A nanobody against a bacterial four helix bundle protein

Target, a bacterial four helix bundle protein: MERKNINRGFKKLRVWQDSVSLYVMASDIFVIFPYVLRKTASQAIDSAHSVSRNIAEGYCRRSIKEYLNLLNIALGSCGEFYSCYESFKQAGQINSEQYEKLDQLHYKVENGLISLIKSLQKKLRNGEWEETFELE

Starting nanobody, numbered sequentially along its chain: QVQLVESGGGLVQPGGRLRLSCAASGFTSNPYVLQWYRQSPGTERELVAAILKDGSTVDYGDSVKGRFTISRDNAKTTVYLEMNSLKPEDTATYYCSAFQQGSHYWGRGTQVTVSS

Computed backbone of the complex, before any changes:
């Protein structure tokens, strides 16, 4: 059974789809970290997951200002995740192929977030946002 | 070519001591993590001890804590396991492992048998 409503619309956002893919990639790469690095791996995976969580939460808020606030938090999580896998590369914990896969997808997510934020900031300035549900 | 070669295993009486060594070669730099695992027939491999490149962070399996000591010599790219107060339950094949550049590397193992 296909289940749809207005709040599930975030699933159509390219940036959300890519952020979920980033979480899956982070999970796949970091799950093999040895137990002594378990906390470090878990925190990195969580920061990637936080991107998609905040996008979805922001989307479901009715206020454009709240949406923008959650997207700004998601962008911060992108920065945290970048710092994690950059540090792993410098420490020799991931190889160049793993780093490049992460960095390409992360860059796509980061730019997608920036573009969405800019689009919403324009709508906020122009008063172009509907906060109430429309009657069908 | 990456190699991990364990040595120092053998037969020892309960309460005895052994020192295991693992020489790592073929790495372009010292492995970030060096580890000892062990496995008895019919069981899964279990972590015995792990040590990071800087030597300041170590981790031990609960069953060996206080009895075993891991150390490493980065100049020789070698990891050691000092095993004290050995018990029959410590009987296993002991494997050296390295984690570097997103990959795990394994030695062939050395047998430790604790029996009276």
């Amino acid at each position: 059974m296909e289940r749809k409503n207005i709040n599930r619309g975030f699933k159509k956002l390219r940036v959300w789809q890519d952020s979920v893919s980033l979480y899956v990639m982070a999970s796949d790469i970091f799950v093999i970290f040895p137990y002594v690095l378990r906390k470090t791996a878990s925190q990195a995976i969580d920061s990637a997951h936080s991107v998609s969580r905040n996008i979805a939460e922001g989307y479901c808020r009715r206020s454009i200002k709240e949406y923008l606030n959650l997207l700004n938090i998601a962008l911060g999580s992108c920065g945290e995740f970048y710092s994690c896998y950059e540090s792993f590369k410098q420490a020799g914990q991931i190889n160049s192929e793993q780093y490049e896969k992460l960095d390409q997808l992360h860059y796509k997510v980061e730019n997608g977030l920036i573009s969405l934020i800019k689009s919403l900031q324009k709508k906020l300035r122009n008063g172009e946002w509907e906060e109430t549900f429309e009657l069908e | 070519q990456v190699q991990l070669v364990e040595s120092g295993g053998g037969l020892v009486q309960p309460g005895g001591r052994l020192r295991l060594s693992c020489a790592a070669s073929g790495f372009t730099s010292n492995p970030y993590v060096l580890q000892w695992y062990r496995q008895s027939p019919g069981t899964e491999r279990e972590l015995v001890a792990a040590i990071l490149k800087d030597g300041s962070t170590v981790d031990y399996g609960d069953s060996v804590k206080g009895r075993f000591t891991i150390s490493r010599d980065n100049a020789k790219t070698t990891v050691y396991l000092e095993m004290n107060s050995l018990k029959p339950e410590d009987t296993a094949t002991y494997y050296c492992s390295a984690f570097q550049q997103g990959s795990h590397y394994w030695g062939r193992g050395t047998q430790v048998t604790v029996s009276s």

However plausible they seem, all the structures and binding effects here are computed predictions, not measurements.

With L52N/D59E/Q101L, the binder may well bind the target far less avidly. In the starting design, our first template, CDR2 residues Leu52 and Asp59 rest against target Val36, and Leu52 also reaches Leu37. In CDR3, Gln101 hydrogen bonds with target Gly92 and Asn95. The variant cannot be placed reliably on the target. Putting polar asparagine beside two hydrophobic residues could be costly, but three simultaneous changes cannot be judged separately.

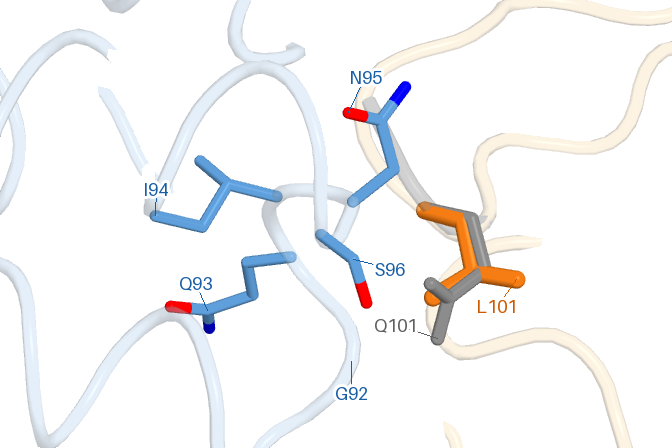
Q101L beside target Gly92 to Ser96, with the old side chain in gray, the new one in orange and the target in blue. Dashes in these pictures mark polar contacts in a single prediction; the description keeps to bonds found in a majority of the models.

Flag on D59F/Q101E: a predicted affinity gain. Binder Phe59 keeps the contact with target Val36 and adds Tyr35, while Glu101 preserves the glutamine's interactions. Binder Val58 also meets Val36, although Val33, Leu52 and Phe99 each give up a contact. An aromatic ring plausibly suits this hydrophobic patch better than aspartate, but neither change is tested alone. Both enter the template.

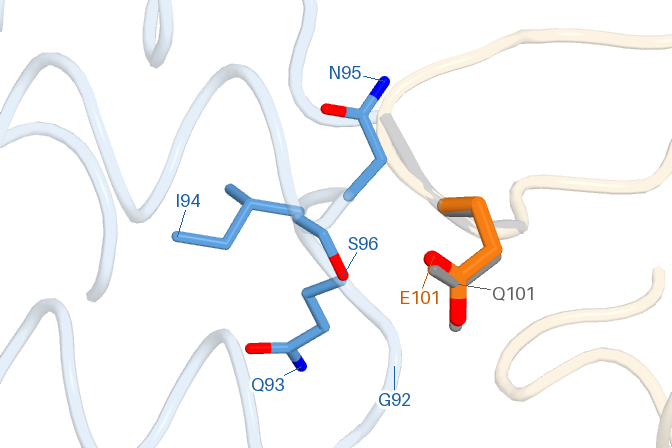
Q101E beside target Gly92, Gln93 and Asn95.

The model suggests that Y32W/F99W/G102A leaves affinity much lower than before. In the template, CDR1 residue Tyr32 lies against target Leu37, Ala91 and Gln93. CDR3 residue Phe99 covers target Phe33, Pro34 and Gln93, and Gly102 pairs its backbone with that of Gln93. No dependable complex emerges for the variant. All three replacements are larger, so crowding is a reasonable guess.

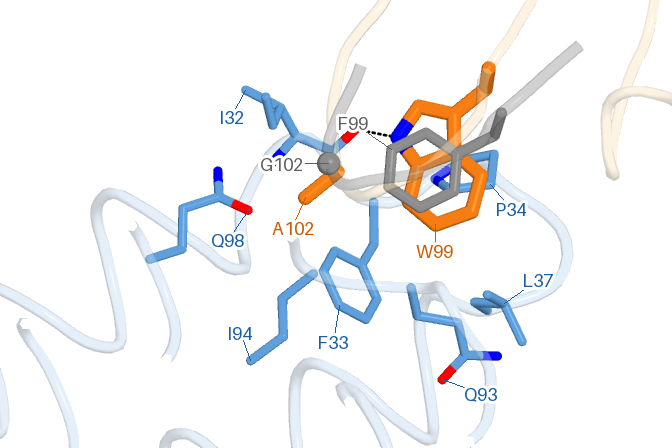
F99W and G102A near target Phe33, Pro34 and Gln93.

All told, the V58W/E101Y/G102E variant is predicted to bind far more weakly. It alters the binder's Val58, which touches target Val36, and both CDR3 residues that pair with the backbone of target Gly92 and Gln93. Its position on the target is uncertain, so we cannot say which interactions fail.

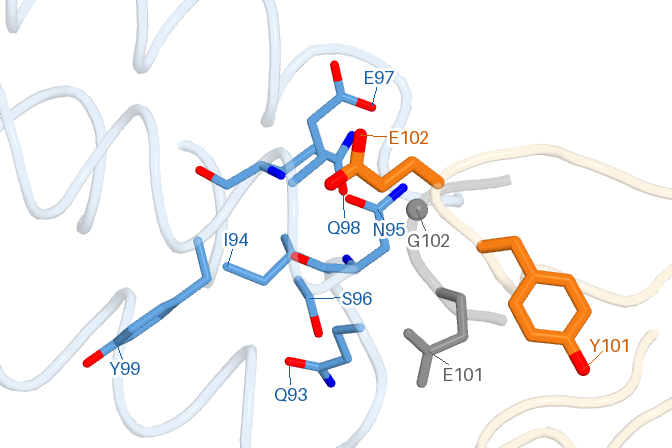
E101Y and G102E near target Gln93 to Tyr99, with the variant overlaid on the template's pose.

Trying F59M, we see binding drop, per the model. Like phenylalanine, binder Met59 contacts target Tyr35 and Val36. Elsewhere, binder Val33 and Leu52 regain contacts while Val58 loses one. This bookkeeping does not explain the drop, though a rigid ring may fit against Tyr35 better than a flexible chain does. The template keeps Phe59.

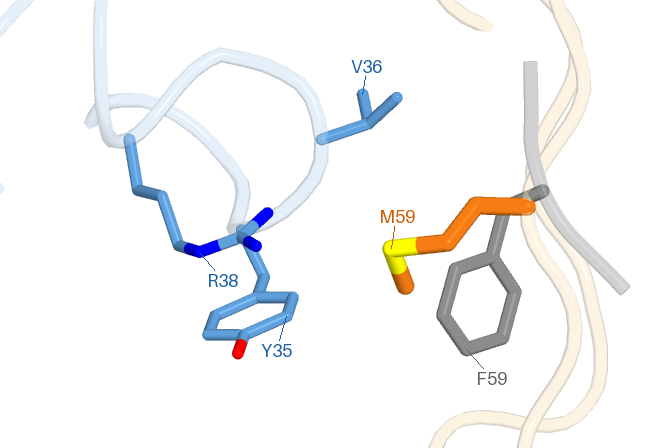
F59M beside target Tyr35, Val36 and Arg38.

Under F59I/G102L/H104I, the interface is expected to become much weaker. The template's His104, in CDR3, hydrogen bonds to the backbone of target Ile32 and lies against Ile32 and Pro34. An isoleucine side chain cannot make that bond. The variant also removes the binder's ring at 59 and adds bulk at 102, and with no trustworthy pose the cause stays unresolved.

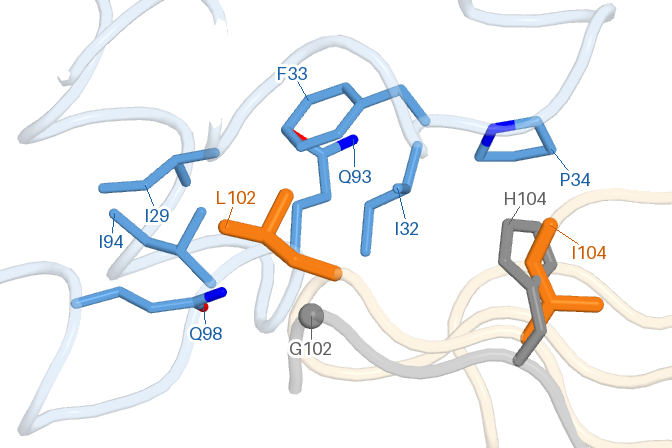
G102L and H104I near target Ile32, Phe33, Pro34 and Gln93, with the variant overlaid on the template's pose.

With V33W, the binder may well hold the target much less tightly. Tryptophan at this CDR1 position touches target Val36, just as valine does, but binder Tyr32 loses target Leu37 and binder Val58 loses Val36. The large ring seems to displace its neighbors without finding a new partner.

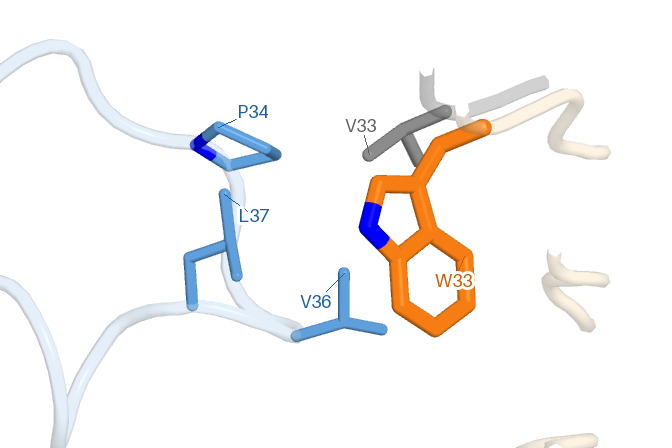
V33W beside target Pro34, Val36 and Leu37.

Flag on E101T: a predicted affinity loss. Binder Thr101 retains the backbone pairing with target Gly92 but loses both the hydrogen bond and the packing with Asn95. Farther away, binder Phe99 gains target Ile32 and binder Tyr32 loses Leu37. A short, branched side chain may sit less well along Asn95 than glutamate's flexible one.

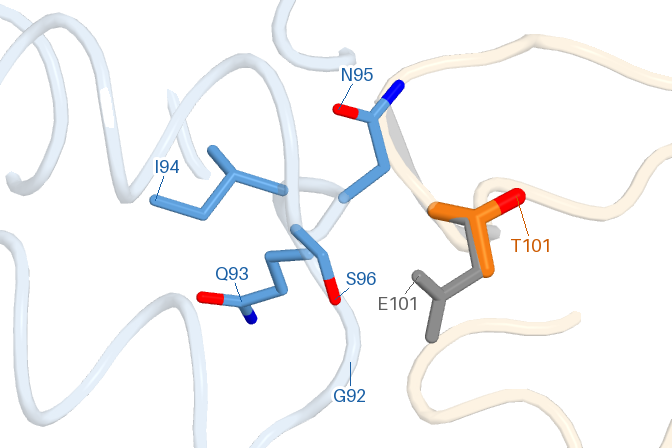
E101T beside target Gly92, Gln93 and Asn95.

The model suggests that Y32P/V33P/G102Y leaves affinity far below the template's. The changes affect the CDR1 contacts with target Val36, Leu37, Ala91 and Gln93, as well as the CDR3 glycine, and no convincing bound arrangement results. Consecutive prolines could distort CDR1, since proline restricts the backbone and lacks an amide hydrogen. The tyrosine at 102 is also a suspect.

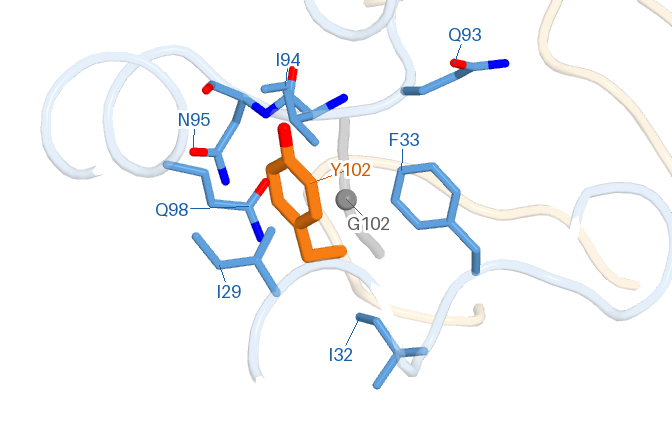
G102Y near target Ile32, Phe33, Gln93 and Ile94, with the variant overlaid on the template's pose.

Taken together, Y32T/A50E/V58T is predicted to bind the target more strongly. Binder Thr32 gives up tyrosine's packing on target Leu37 and Ala91, keeps Gln93, and hydrogen bonds to the backbone of Ala91 and Gly92. In CDR2, Ala50 only grazes target Val36, whereas Glu50 lies along Pro34, Tyr35 and Val36 and hydrogen bonds to the backbone of the last two. Binder Thr58 nearly lets go of Val36, but Thr57 and Leu52 pick it up. Even hydrophobic residues offer polar backbone groups, and satisfying these probably helps, though the credit cannot be divided. All three changes join the template.

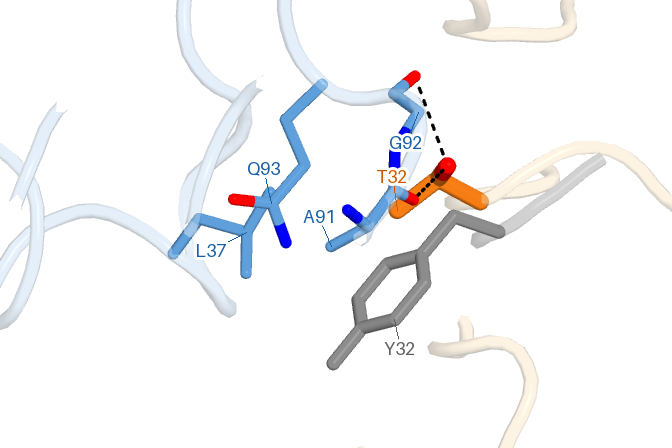
Y32T beside target Leu37, Ala91, Gly92 and Gln93.

Next comes T58L/E101Y, and binding falls sharply, per the model. Binder Leu58 remains as peripheral to target Val36 as threonine is. Binder Tyr101 keeps the hydrogen bonds to target Gly92 and Asn95 but loses glutamate's packing against both. A stiff ring may follow this loop poorly, although the leucine could share the blame.

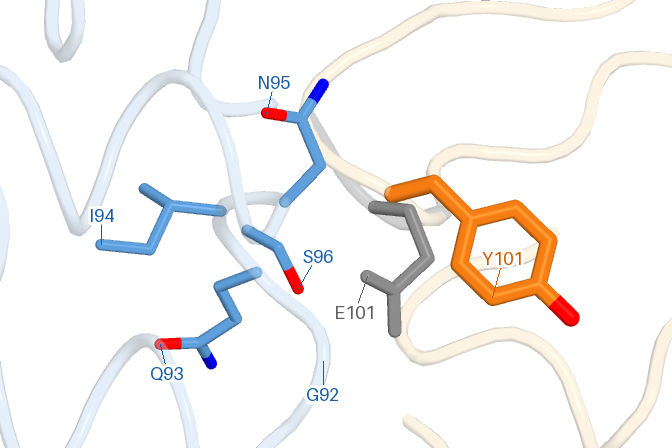
E101Y beside target Gly92, Gln93 and Asn95.

Under H104Y, the modelled interface becomes stronger. Binder Tyr104 keeps histidine's hydrogen bond and packing with target Ile32, and restores the Pro34 contact that the current template lacks. Binder Glu50 stops packing on Val36 but retains its hydrogen bonds. Aromatic rings stack well on proline, and tyrosine probably succeeds by offering a larger ring along with a polar group. The template takes up H104Y.

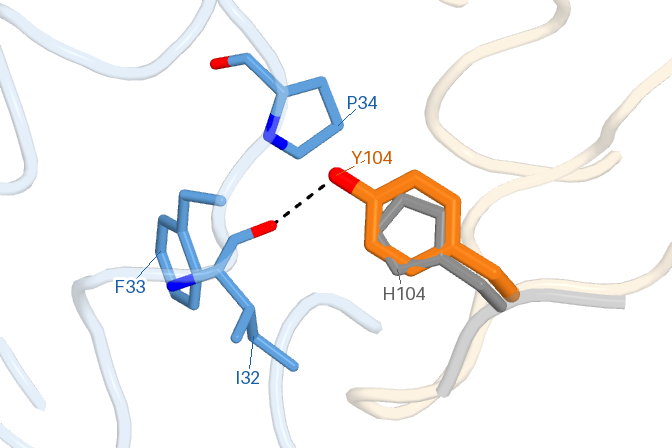
H104Y beside target Ile32, Phe33 and Pro34.

With Q35W, the binder may well lose much of its affinity. Gln35, at the end of CDR1, only brushes target Pro34. Tryptophan packs against it, and binder Gln100 gains a hydrogen bond to target Gly92. However, binder Thr32 loses its bonds to Ala91 and Gly92, and binder Val33 loses Pro34. The added bulk appears to push CDR1 out of position.

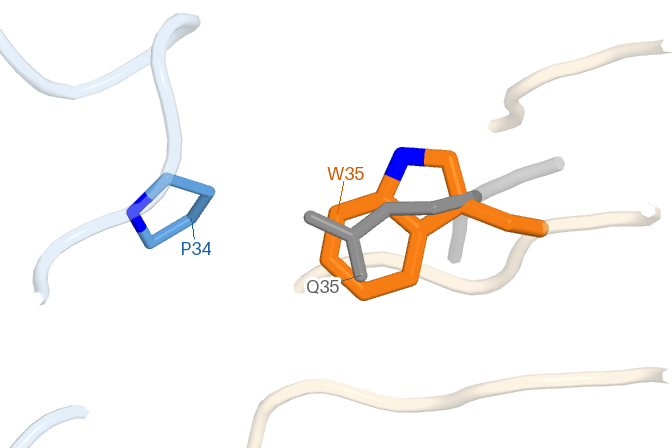
Q35W beside target Pro34.

Flag on F99S: a large predicted affinity loss. Binder Phe99 bridges two target loops, touching Phe33 and Pro34 in one and Gln93 in the other. With serine, the model finds no reliable way to seat the binder. Since this is the only change, the ring very likely serves as an anchor that a small polar group cannot replace.

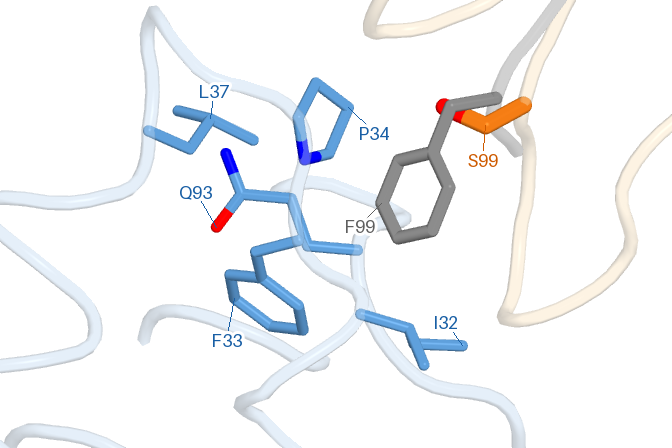
F99S near target Phe33, Pro34 and Gln93, with the variant overlaid on the template's pose.

The model suggests that T57I/T58V/F59I leaves affinity lower than before. Within CDR2, Ile57 keeps target Val36, Val58 has no lasting contact, and Ile59 touches Val36 as well as Tyr35. Binder Glu50 regains Val36, while Leu52 loses target Leu37. The contacts give no clear reason, though losing the ring at 59 would fit the F59M result.

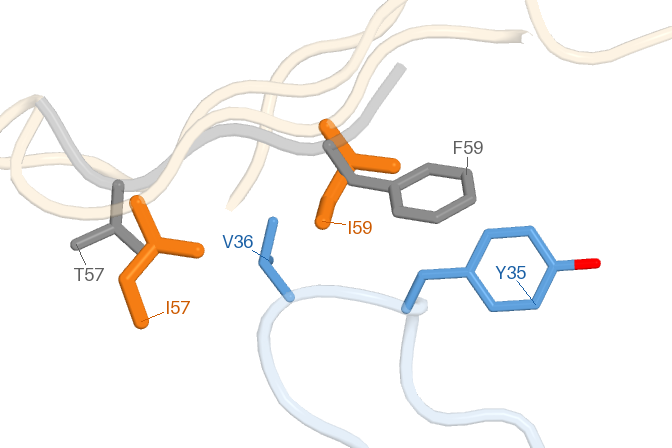
F59I and T57I beside target Tyr35 and Val36.

Overall, the F59V/G102L variant is computed to bind far more weakly. Binder Val59 touches target Tyr35 and Val36. Binder Leu102 keeps its backbone bond with Gln93 and reaches target Ile29, Ile32, Phe33, Ile94 and Gln98, while binder Tyr104 loses its packing on Ile32 and Thr57 loses Val36. More contacts need not mean a better fit: the leucine may be wedged into too little space, although the missing Phe59 ring may also matter.

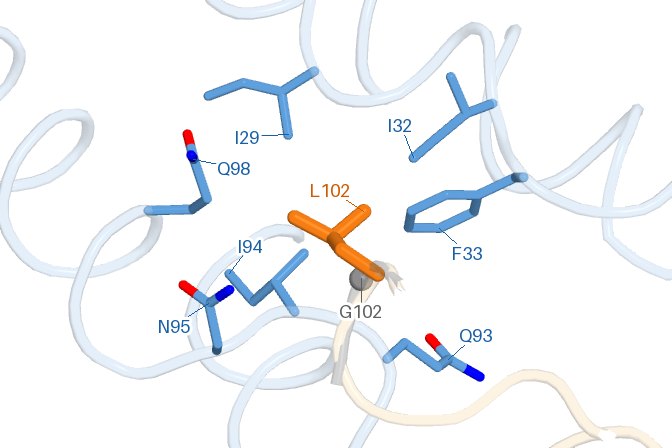
G102L among target Ile29, Ile32, Phe33, Ile94 and Gln98.

On trying V33Y/F59M, binding declines, per the model. Binder Tyr33 keeps valine's contacts with target Pro34, Val36 and Leu37 and adds a hydrogen bond to Gln93, while Met59 stays on Tyr35. Binder Thr32, however, loses its hold on Ala91, Gly92 and Gln93. As with V33W, a ring at 33 seems to disturb its neighbor, but F59M is unfavorable alone in an earlier template and may contribute here too.

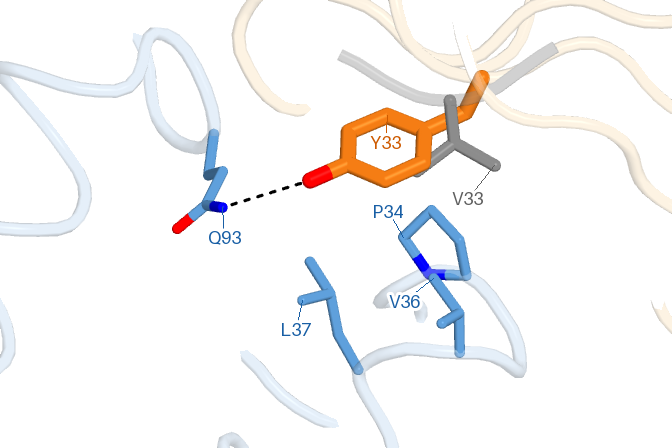
V33Y beside target Pro34, Val36, Leu37 and Gln93.

The best design overall carries Y32T/A50E/V58T/D59F/Q101E/H104Y. It has a confidently modelled interface and is predicted to bind far better than the starting nanobody.

Final sequence: QVQLVESGGGLVQPGGRLRLSCAASGFTSNPTVLQWYRQSPGTERELVAEILKDGSTTFYGDSVKGRFTISRDNAKTTVYLEMNSLKPEDTATYYCSAFQEGSYYWGRGTQVTVSS

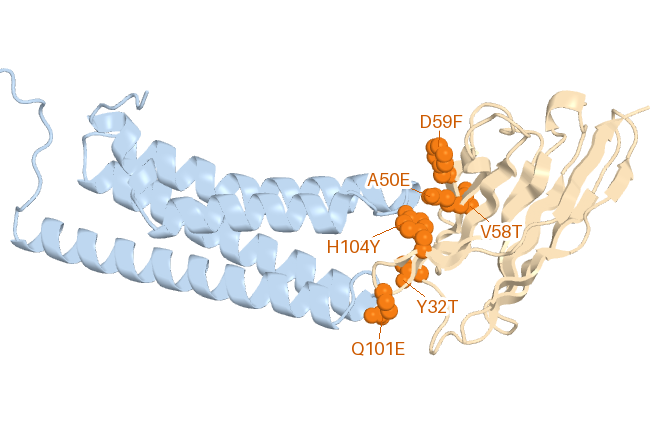
The final complex, with the target in pale blue, the binder in pale orange and side chains that differ from the start as orange spheres.

The predictions favor a binder that grips two stretches of this target, Ile32 to Leu37 and Ala91 to Asn95. Aromatic binder residues have the clearest support: Phe99 spanning both stretches, Tyr104 on target Ile32 and Pro34, and Phe59 on target Tyr35, which framework Leu47 also touches. Binder Val33 and Leu52 provide compact hydrophobic cover for target Val36 and Leu37, with Thr57 alongside.

Around this packing, the predictions favor hydrogen bonds to the target's backbone, from binder Thr32 to Ala91 and Gly92 and from Glu50 to Tyr35 and Val36, although these two are only introduced together. Binder position 101 seems to need a long, flexible polar side chain beside target Asn95. Glycine is the safest choice at 102, since every variant replacing it fares much worse, always in company with other changes. The predictions argue against large rings at binder positions 33 and 35, against giving up the rings at 59 and 99, and against extra bulk that gains a contact at the expense of its neighbors.